# A minibinder on the surface of 5-formyltetrahydrofolate cyclo-ligase

The surface covered by this binder is assembled from helices, strands and loops of 5-formyltetrahydrofolate cyclo-ligase from Entomoplasmataceae. It presents aromatic and aliphatic side chains interspersed with charged groups, and the binder meets it with three helices spanning most of its 64 residues.

Target sequence: MSNKNQIREKFLKTRSFLSKSYKEEVNKIIERKVNHYIDRYNLEKYAIYLSTENEPNTLNIIETSLKKGIEVYVPLIIEDNKMEFKKITNLETDLEQNKVLNILQPKSTCSTLENGNYINTMFIPLVAFDKQLNRVGMGKGFYDRWLNENDYIGYKIGLSASTQLSNESIDADEFDVKFDNVITEKEIYVPFVEEEQEFDYDVTYSVFNDETIVG

Starting binder sequence: MSPRRRRYRRLLREVHRLLMSTPPSARTDKDYAFAERVLSELGFRDLLAVVRRDRAEVEREAAR

Backbone model:
Amino acid sequence: MSNKNQIREKFLKTRSFLSKSYKEEVNKIIERKVNHYIDRYNLEKYAIYLSTENEPNTLNIIETSLKKGIEVYVPLIIEDNKMEFKKITNLETDLEQNKVLNILQPKSTCSTLENGNYINTMFIPLVAFDKQLNRVGMGKGFYDRWLNENDYIGYKIGLSASTQLSNESIDADEFDVKFDNVITEKEIYVPFVEEEQEFDYDVTYSVFNDETIVG
Amino acid sequence: MSPRRRRYRRLLREVHRLLMSTPPSARTDKDYAFAERVLSELGFRDLLAVVRRDRAEVEREAAR
Repeated sequence: MSNKNQIREKFLKTRSFLSKSYKEEVNKIIERKVNHYIDRYNLEKYAIYLSTENEPNTLNIIETSLKKGIEVYVPLIIEDNKMEFKKITNLETDLEQNKVLNILQPKSTCSTLENGNYINTMFIPLVAFDKQLNRVGMGKGFYDRWLNENDYIGYKIGLSASTQLSNESIDADEFDVKFDNVITEKEIYVPFVEEEQEFDYDVTYSVFNDETIVG
Repeated sequence: MSPRRRRYRRLLREVHRLLMSTPPSARTDKDYAFAERVLSELGFRDLLAVVRRDRAEVEREAAR
């Protein structure tokens, strides 16, 4: 069994034992932090998941955003390995229950996000994360596939109870997608830096100005 | 992901780390110039406006 599979099994079990009252407290705190993040960074559009019982609740976050006129995109699973994002404007009219999977999903008639880089922020569910912000999800690869297929360059923010932090490092290959931060009820995790090193700002010149050089 | 987009993502990750780890008053002029350049070039207009507002507020406080 792979390191990811072992960590997934462990943290799915951990998550399943969380009491209802603990989850309610965690949900309140995470909702406050996410709403603050949306306001602090003036988000006008973003993607977010539709939460299950064992994930931080996103429905109140979405409702608050829709009331503010913020564009919200949520996932629809089309095939076993394929996902797209749908724009929703009303939680009561735009969602449906997938009775086979027992999940909430947007109606297929909602508008599809055609350009993945139209949004700059995505809130992503997780089963486990580590201090380097590697992620473990449900194991179907929906997010990694979508992010790579769309060449998504925006921010990726994990939402999770603090119980899902793995002290064991998650084995990641070169192309596995990491979070840019993870919001928990206890703290917001940013990438851990093992050595103090100033960033070389000359890199920005190389990246952006080489395109203007005509041979 | 293309090599060019990988470099863009690296730059955006460094901007994000700076913004989340360094309060506005502790950021240097080079930090602000870096963040503003990256966000402007890559079309992160809303976040760019926030960074510029933070910088202006810090400069006002320093002039007090």

The binder's first helix lies against target Ile153 and Tyr155 and, together with the second, meets a stretch bearing target Phe199 and Phe208. The third helix sits by target Arg40 and Tyr41. All structures and outcomes here are computed estimates that await experimental confirmation. Each candidate is made from, and compared with, the best design so far, called the baseline.

## The surface around target Ile153 and Tyr155

The first candidate puts aspartate in place of both Glu41 and Phe44 of the binder, and the predicted call is far worse. In the baseline, Glu41 on the second helix touches target Phe208, while Phe44 in the following loop rests on target Asn120, Gly154 and Tyr155. The candidate has no reliable placement. Exchanging a ring for a small charged group is a plausible cause, but the two changes cannot be separated.

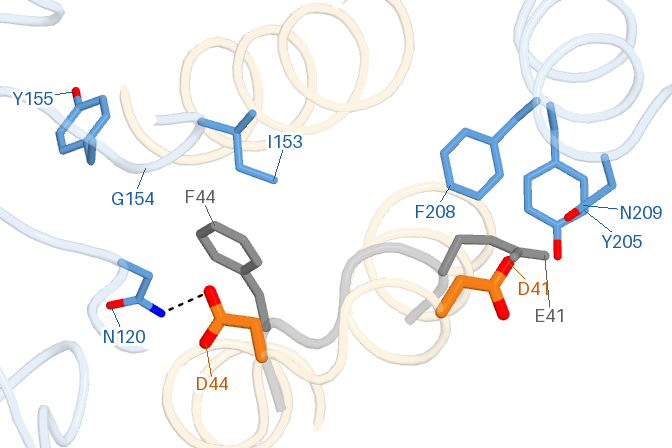
Aspartate in place of binder Glu41 and Phe44, with old side chains gray, new ones orange, and target residues including Tyr155 and Phe208 blue. The close-ups each come from a single predicted structure, whose polar contacts are dashed; some don't hold up in repeat predictions, and the text doesn't count them.

Glutamate in place of binder Leu12 makes for a much poorer binder in the prediction. This first-helix leucine sits against target Ile153 and Tyr155, with a backbone hydrogen bond to the latter. No dependable complex emerges with glutamate, probably because a carboxylate is costly to bury against these largely nonpolar side chains.

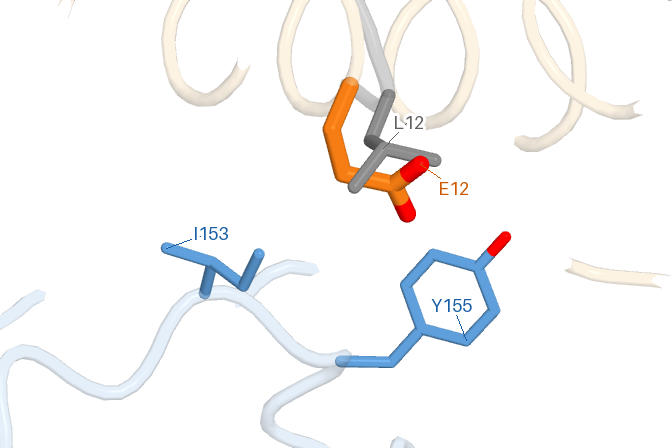
Glutamate in place of binder Leu12, beside target Ile153 and Tyr155.

With leucine in place of Arg9 and tyrosine in place of Glu41, the binder is predicted to lose much of its affinity. Arg9, on the first helix, hydrogen-bonds to the backbone of target Tyr152 despite the nearby positive charge of target Lys156, and Glu41 meets target Phe208. The new contacts are uncertain, and either change could be responsible.

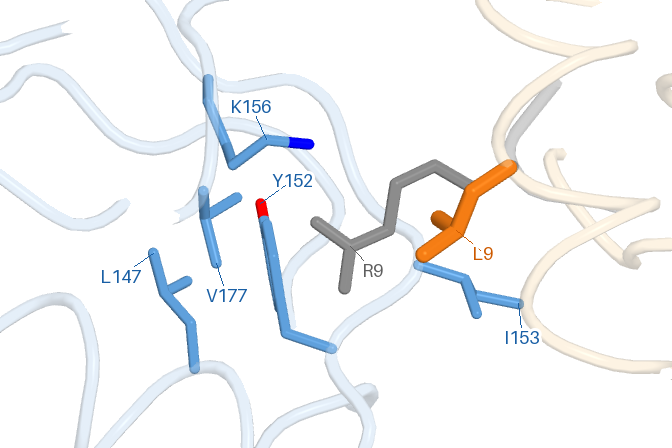
Leucine in place of binder Arg9, near target Tyr152, Ile153 and Lys156.

The modelled interaction benefits greatly from tyrosine in place of binder Phe44, and this candidate becomes the baseline. The ring still meets target Asn120 and Tyr155, though no longer Gly154. Elsewhere, binder Arg9, Arg10 and Leu11 gain contacts with target Ile153, Phe199 and Thr204, respectively. A ring with a hydroxyl may suit this partly polar site, and the distant gains suggest a shift in how the binder sits.

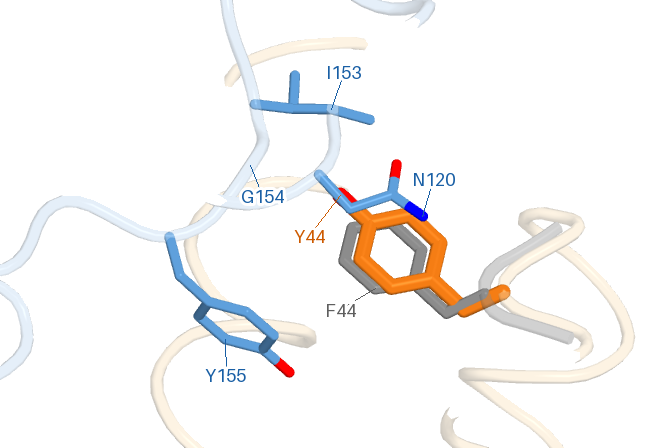
Tyrosine in place of binder Phe44, with target Asn120, Gly154 and Tyr155.

A candidate with glutamate in place of binder Tyr44 is computed to perform far below the new baseline. Tyrosine covers target Asn120 and Tyr155, whereas the glutamate variant cannot be placed with confidence. Polarity alone appears to be no substitute for an aromatic face.

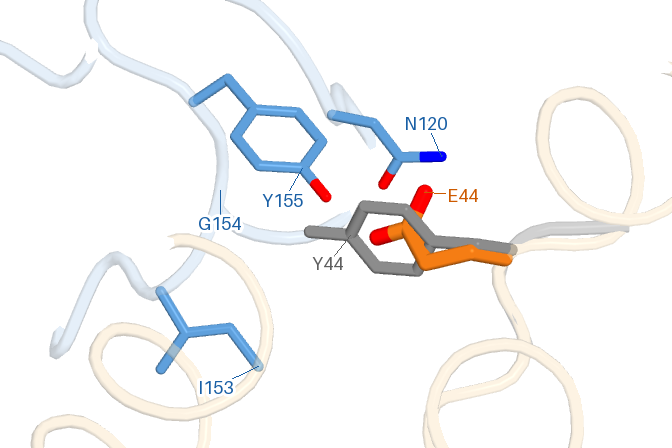
Glutamate in place of binder Tyr44, laid onto the baseline pose near target Asn120 and Tyr155.

For tryptophan in place of binder Tyr8, the predicted verdict is far worse. This first-helix tyrosine touches target Ile153, Val207 and Phe208. The larger indole may not fit between them, although there is no trustworthy structure of the variant to confirm a clash.

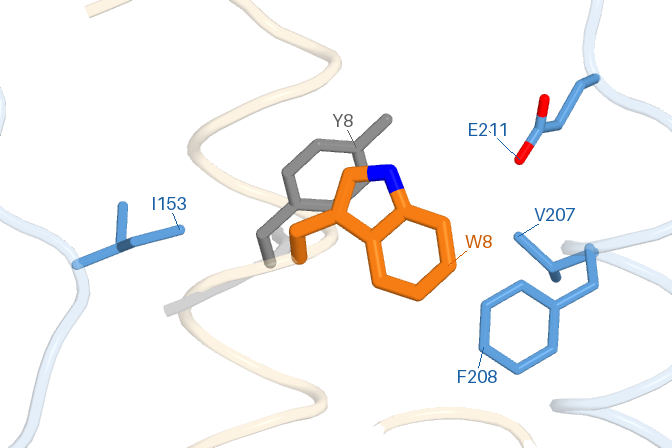
Tryptophan in place of binder Tyr8, among target Ile153, Val207 and Phe208.

## Along the binder's first helix

Leucine in place of binder Arg5 makes for a better predicted binder and is carried forward. Leucine keeps the contacts with target Asp151 and Ile153 but gives up arginine's hydrogen bond to the Asp151 backbone. Binder Arg13 also loses its bond to the backbone of target Phe179. Compact nonpolar packing beside the target's isoleucine may be worth more than these bonds, for which water competes.

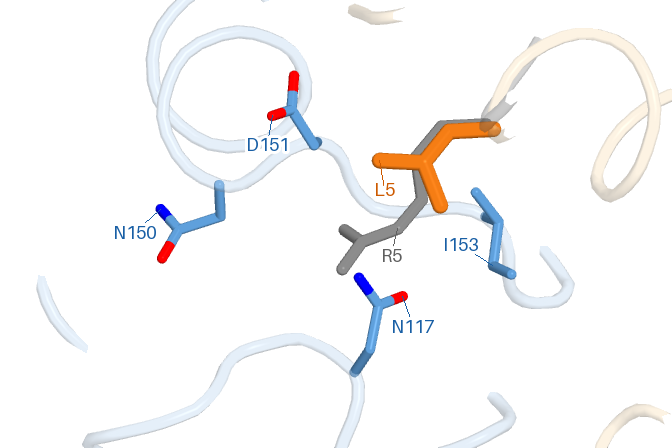
Leucine in place of binder Arg5, beside target Asp151 and Ile153.

With phenylalanine in place of Met20, the binder's expected affinity falls sharply. Both side chains touch target Tyr37, Tyr41, Ile188 and Val190, so the contacts do not explain the loss. A flexible methionine may follow this surface more comfortably than a rigid ring.

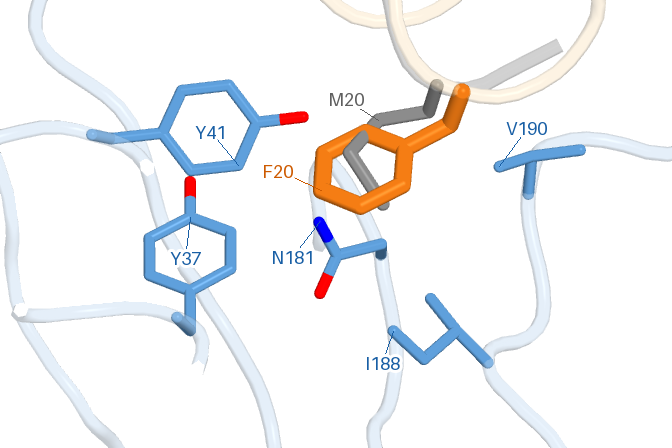
Phenylalanine in place of binder Met20, among target Tyr37, Tyr41, Ile188 and Val190.

The computed interaction suffers badly with leucine in place of binder Arg17. Arginine lies against target Val193, and the leucine variant finds no convincing bound position. A valine neighbour would seem to suit leucine, so that contact leaves the result unexplained; arginine's reach or charge may matter.

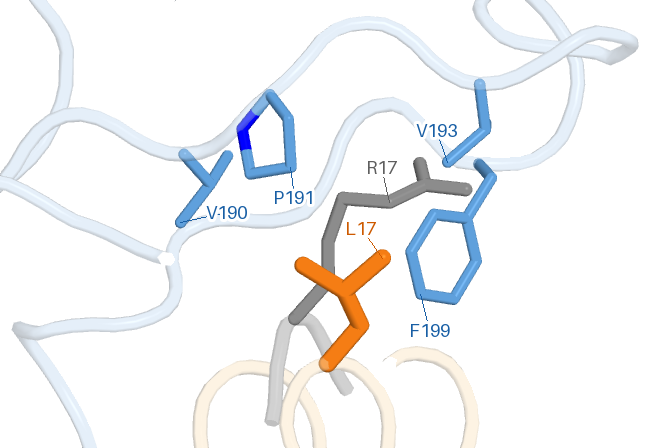
Leucine in place of binder Arg17, near target Pro191, Val193 and Phe199.

The candidate with tryptophan in place of binder Arg9 is predicted to fare far worse than the baseline. Here arginine touches target Ile153, while the arrangement with tryptophan is unresolved. A broad, rigid ring may be hard to accommodate beside this target loop.

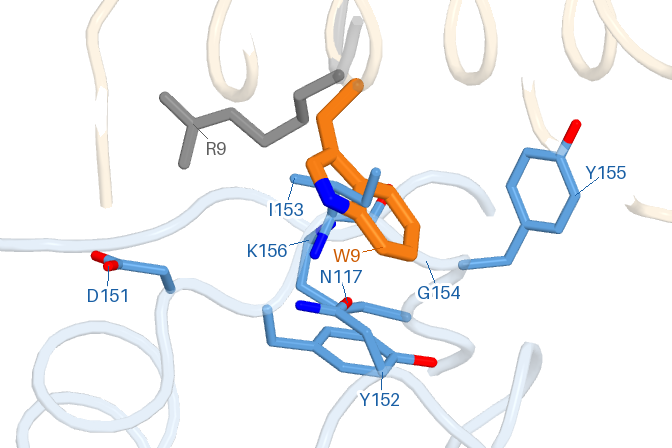
Tryptophan in place of binder Arg9, laid onto the baseline pose by target Tyr152, Ile153 and Lys156.

## The binder loop at target Asn120 and the middle of the first helix

Lysine in place of binder Arg17, combined with leucine in place of Tyr44, draws a prediction of far weaker binding. The original residues meet target Val193 and the Asn120–Tyr155 pair, respectively, and no credible pose shows what replaces those contacts. Keeping a positive charge at one site and a hydrophobic group at the other is insufficient, but neither change is isolated.

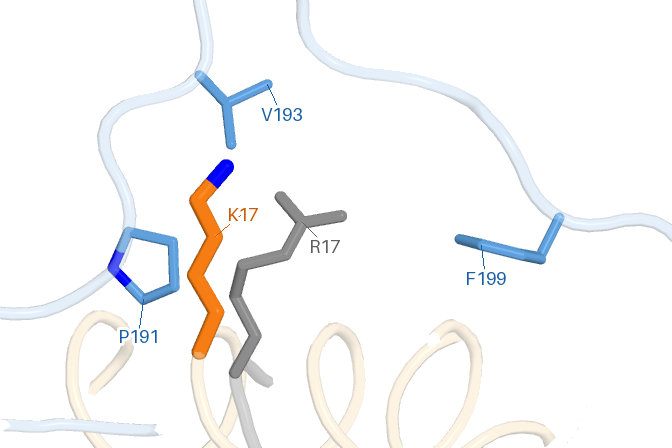
Lysine in place of binder Arg17, near target Pro191, Val193 and Phe199.

Glutamate in place of binder Tyr44, now on the baseline containing Leu5, again makes for a much worse predicted binder. The ring that lay on target Asn120 and Tyr155 is gone, and placement is once more uncertain. The improvement in the first helix evidently does not compensate.

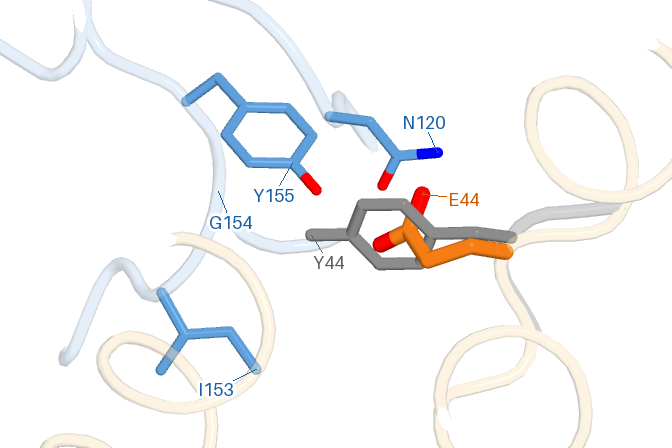
Glutamate in place of binder Tyr44, superimposed on the baseline pose with target Asn120, Gly154 and Tyr155.

With methionine in place of His16 and valine in place of Tyr44, the binder loses a great deal of computed affinity. His16 sits among target Tyr37, Tyr155, Asp180 and Asn181 and hydrogen-bonds to Asn181, while Tyr44 covers target Asn120 and Tyr155. Methionine is unlikely to reproduce that bond, and valine lacks the ring's reach. The candidate has no reliable pose, and the loss cannot be apportioned.

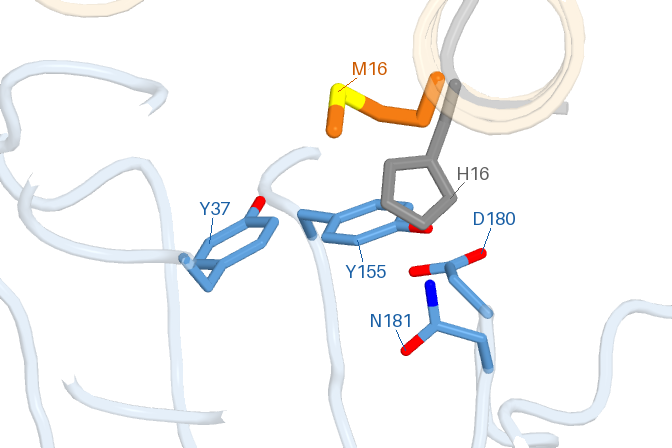
Methionine in place of binder His16, among target Tyr37, Tyr155, Asp180 and Asn181.

## The target's Phe208 helix and its interface loops

The predicted interaction benefits from alanine in place of both Leu11 and Val58 of the binder, and both changes join the baseline. Leu11 touches target Phe199, Val207 and Phe208, whereas Ala11 makes no lasting contact; position 58, on the third helix, makes none in either form.

Elsewhere, binder Leu19 reaches target Tyr41, binder Leu42 meets target Ile153, and binder Tyr44 hydrogen-bonds to the backbone of target Asn117. Binder Tyr8 leaves target Val207, and binder Met20 leaves target Tyr37 and Val190. The smaller side chains may let the helices settle differently, though neither alanine can be credited alone.

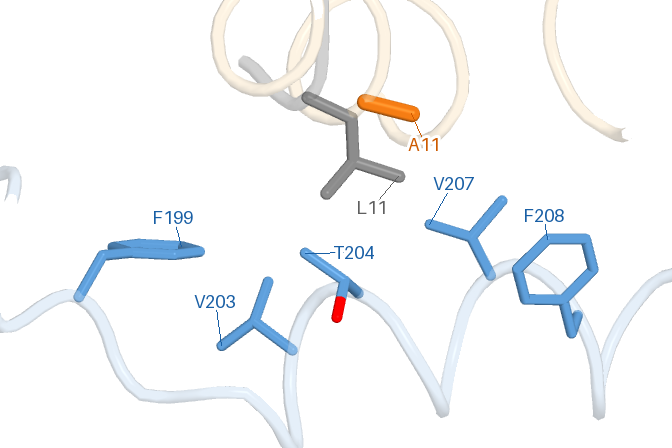
Alanine in place of binder Leu11, opposite target Phe199, Val207 and Phe208.

The candidate with asparagine in place of binder Asp46 performs worse than the baseline in the prediction. This third-helix aspartate touches target Leu43 and Glu44 and hydrogen-bonds to Asn120 and the Glu44 backbone. Asparagine keeps the Asn120 bond but turns toward target Asn42 and bonds to the Tyr41 backbone. Binder Leu47 trades target Asn120 for Tyr155, and binder Tyr44 loses its bond to target Asn117. Introducing a hydrogen-bond donor appears to redirect the local network unfavorably.

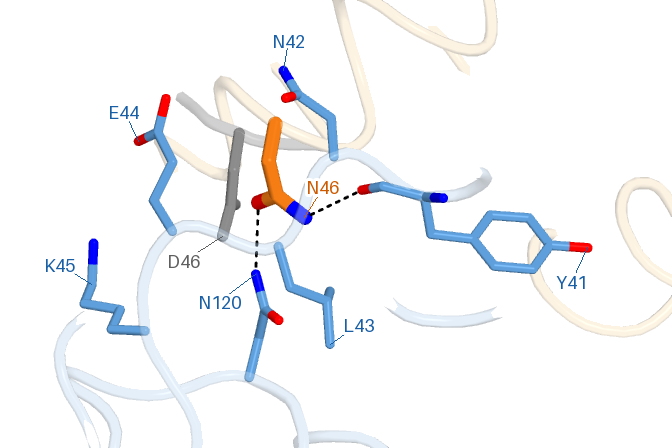
Asparagine in place of binder Asp46, near target Tyr41, Asn42, Glu44 and Asn120.

With asparagine in place of Met1 and valine in place of Leu42, the binder's modelled affinity drops steeply. The terminal methionine rests on target Asp151 and Ile153, whereas asparagine only grazes target Asn148. Val42, on the second helix, retains leucine's contact with target Ile153.

Binder Arg9, Met20 and Glu41 gain contacts, but binder Leu5 parts from target Ile153, binder Asp46 from target Leu43, and binder Tyr44 from the target Asn117 backbone. Thinner coverage of the isoleucine may contribute, although the changes are not tested separately.

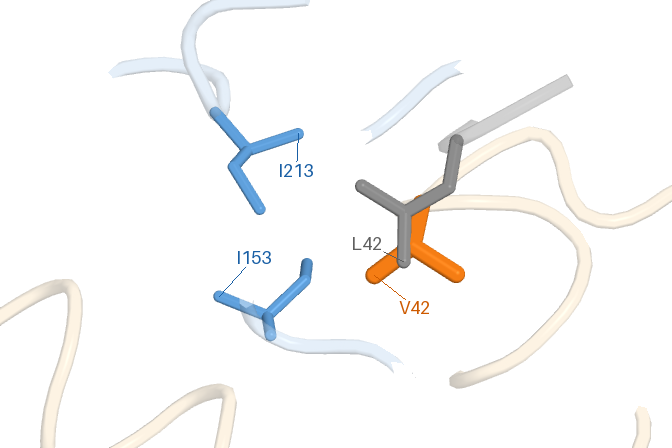
Valine in place of binder Leu42, with target Ile153 and Ile213.

## The interface as a whole

The best design carries leucine in place of Arg5, alanine in place of Leu11 and Val58, and tyrosine in place of Phe44. It is predicted to bind far better than the starting design, and its interface is modelled with confidence.

Final binder sequence: MSPRLRRYRRALREVHRLLMSTPPSARTDKDYAFAERVLSELGYRDLLAVVRRDRAEAEREAAR

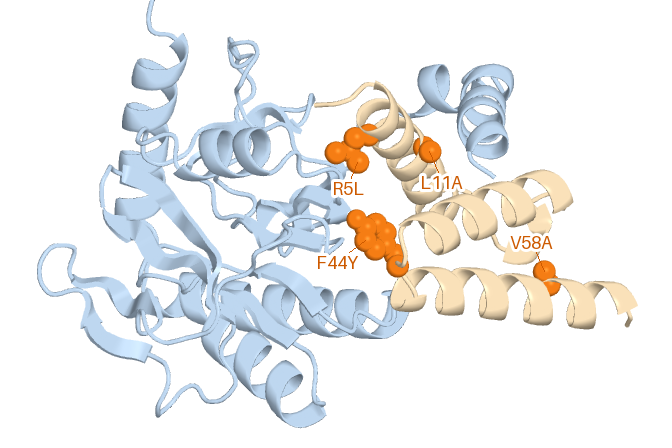
The final complex, with the target pale blue, the binder pale orange and the side chains that differ from the start as orange spheres.

The predictions favor nonpolar coverage of target Ile153, supplied by binder Met1, Leu5, Leu12 and Leu42. At binder position 44 they favor an aromatic ring, preferably tyrosine, which can both rest on target Asn120 and bond to the Asn117 backbone. Aspartate is preferred to asparagine at position 46, and alanines at 11 and 58 are favored as a pair. The model also retains a hydrogen bond from binder His16 to target Asn181, and salt bridges from binder Arg4, Arg13 and Asp54 to target Glu211, Asp180 and Arg40, respectively, though none is tested alone.

In the binder, the predictions argue against acidic side chains at 12 and 44, tryptophan at 8 or 9, phenylalanine at 20 and leucine at 17. Tyrosine at 8, arginine at 9 and 17, and flexible methionine at 20 remain the preferred choices, suggesting that this surface rewards a close fit more than added bulk or hydrophobicity.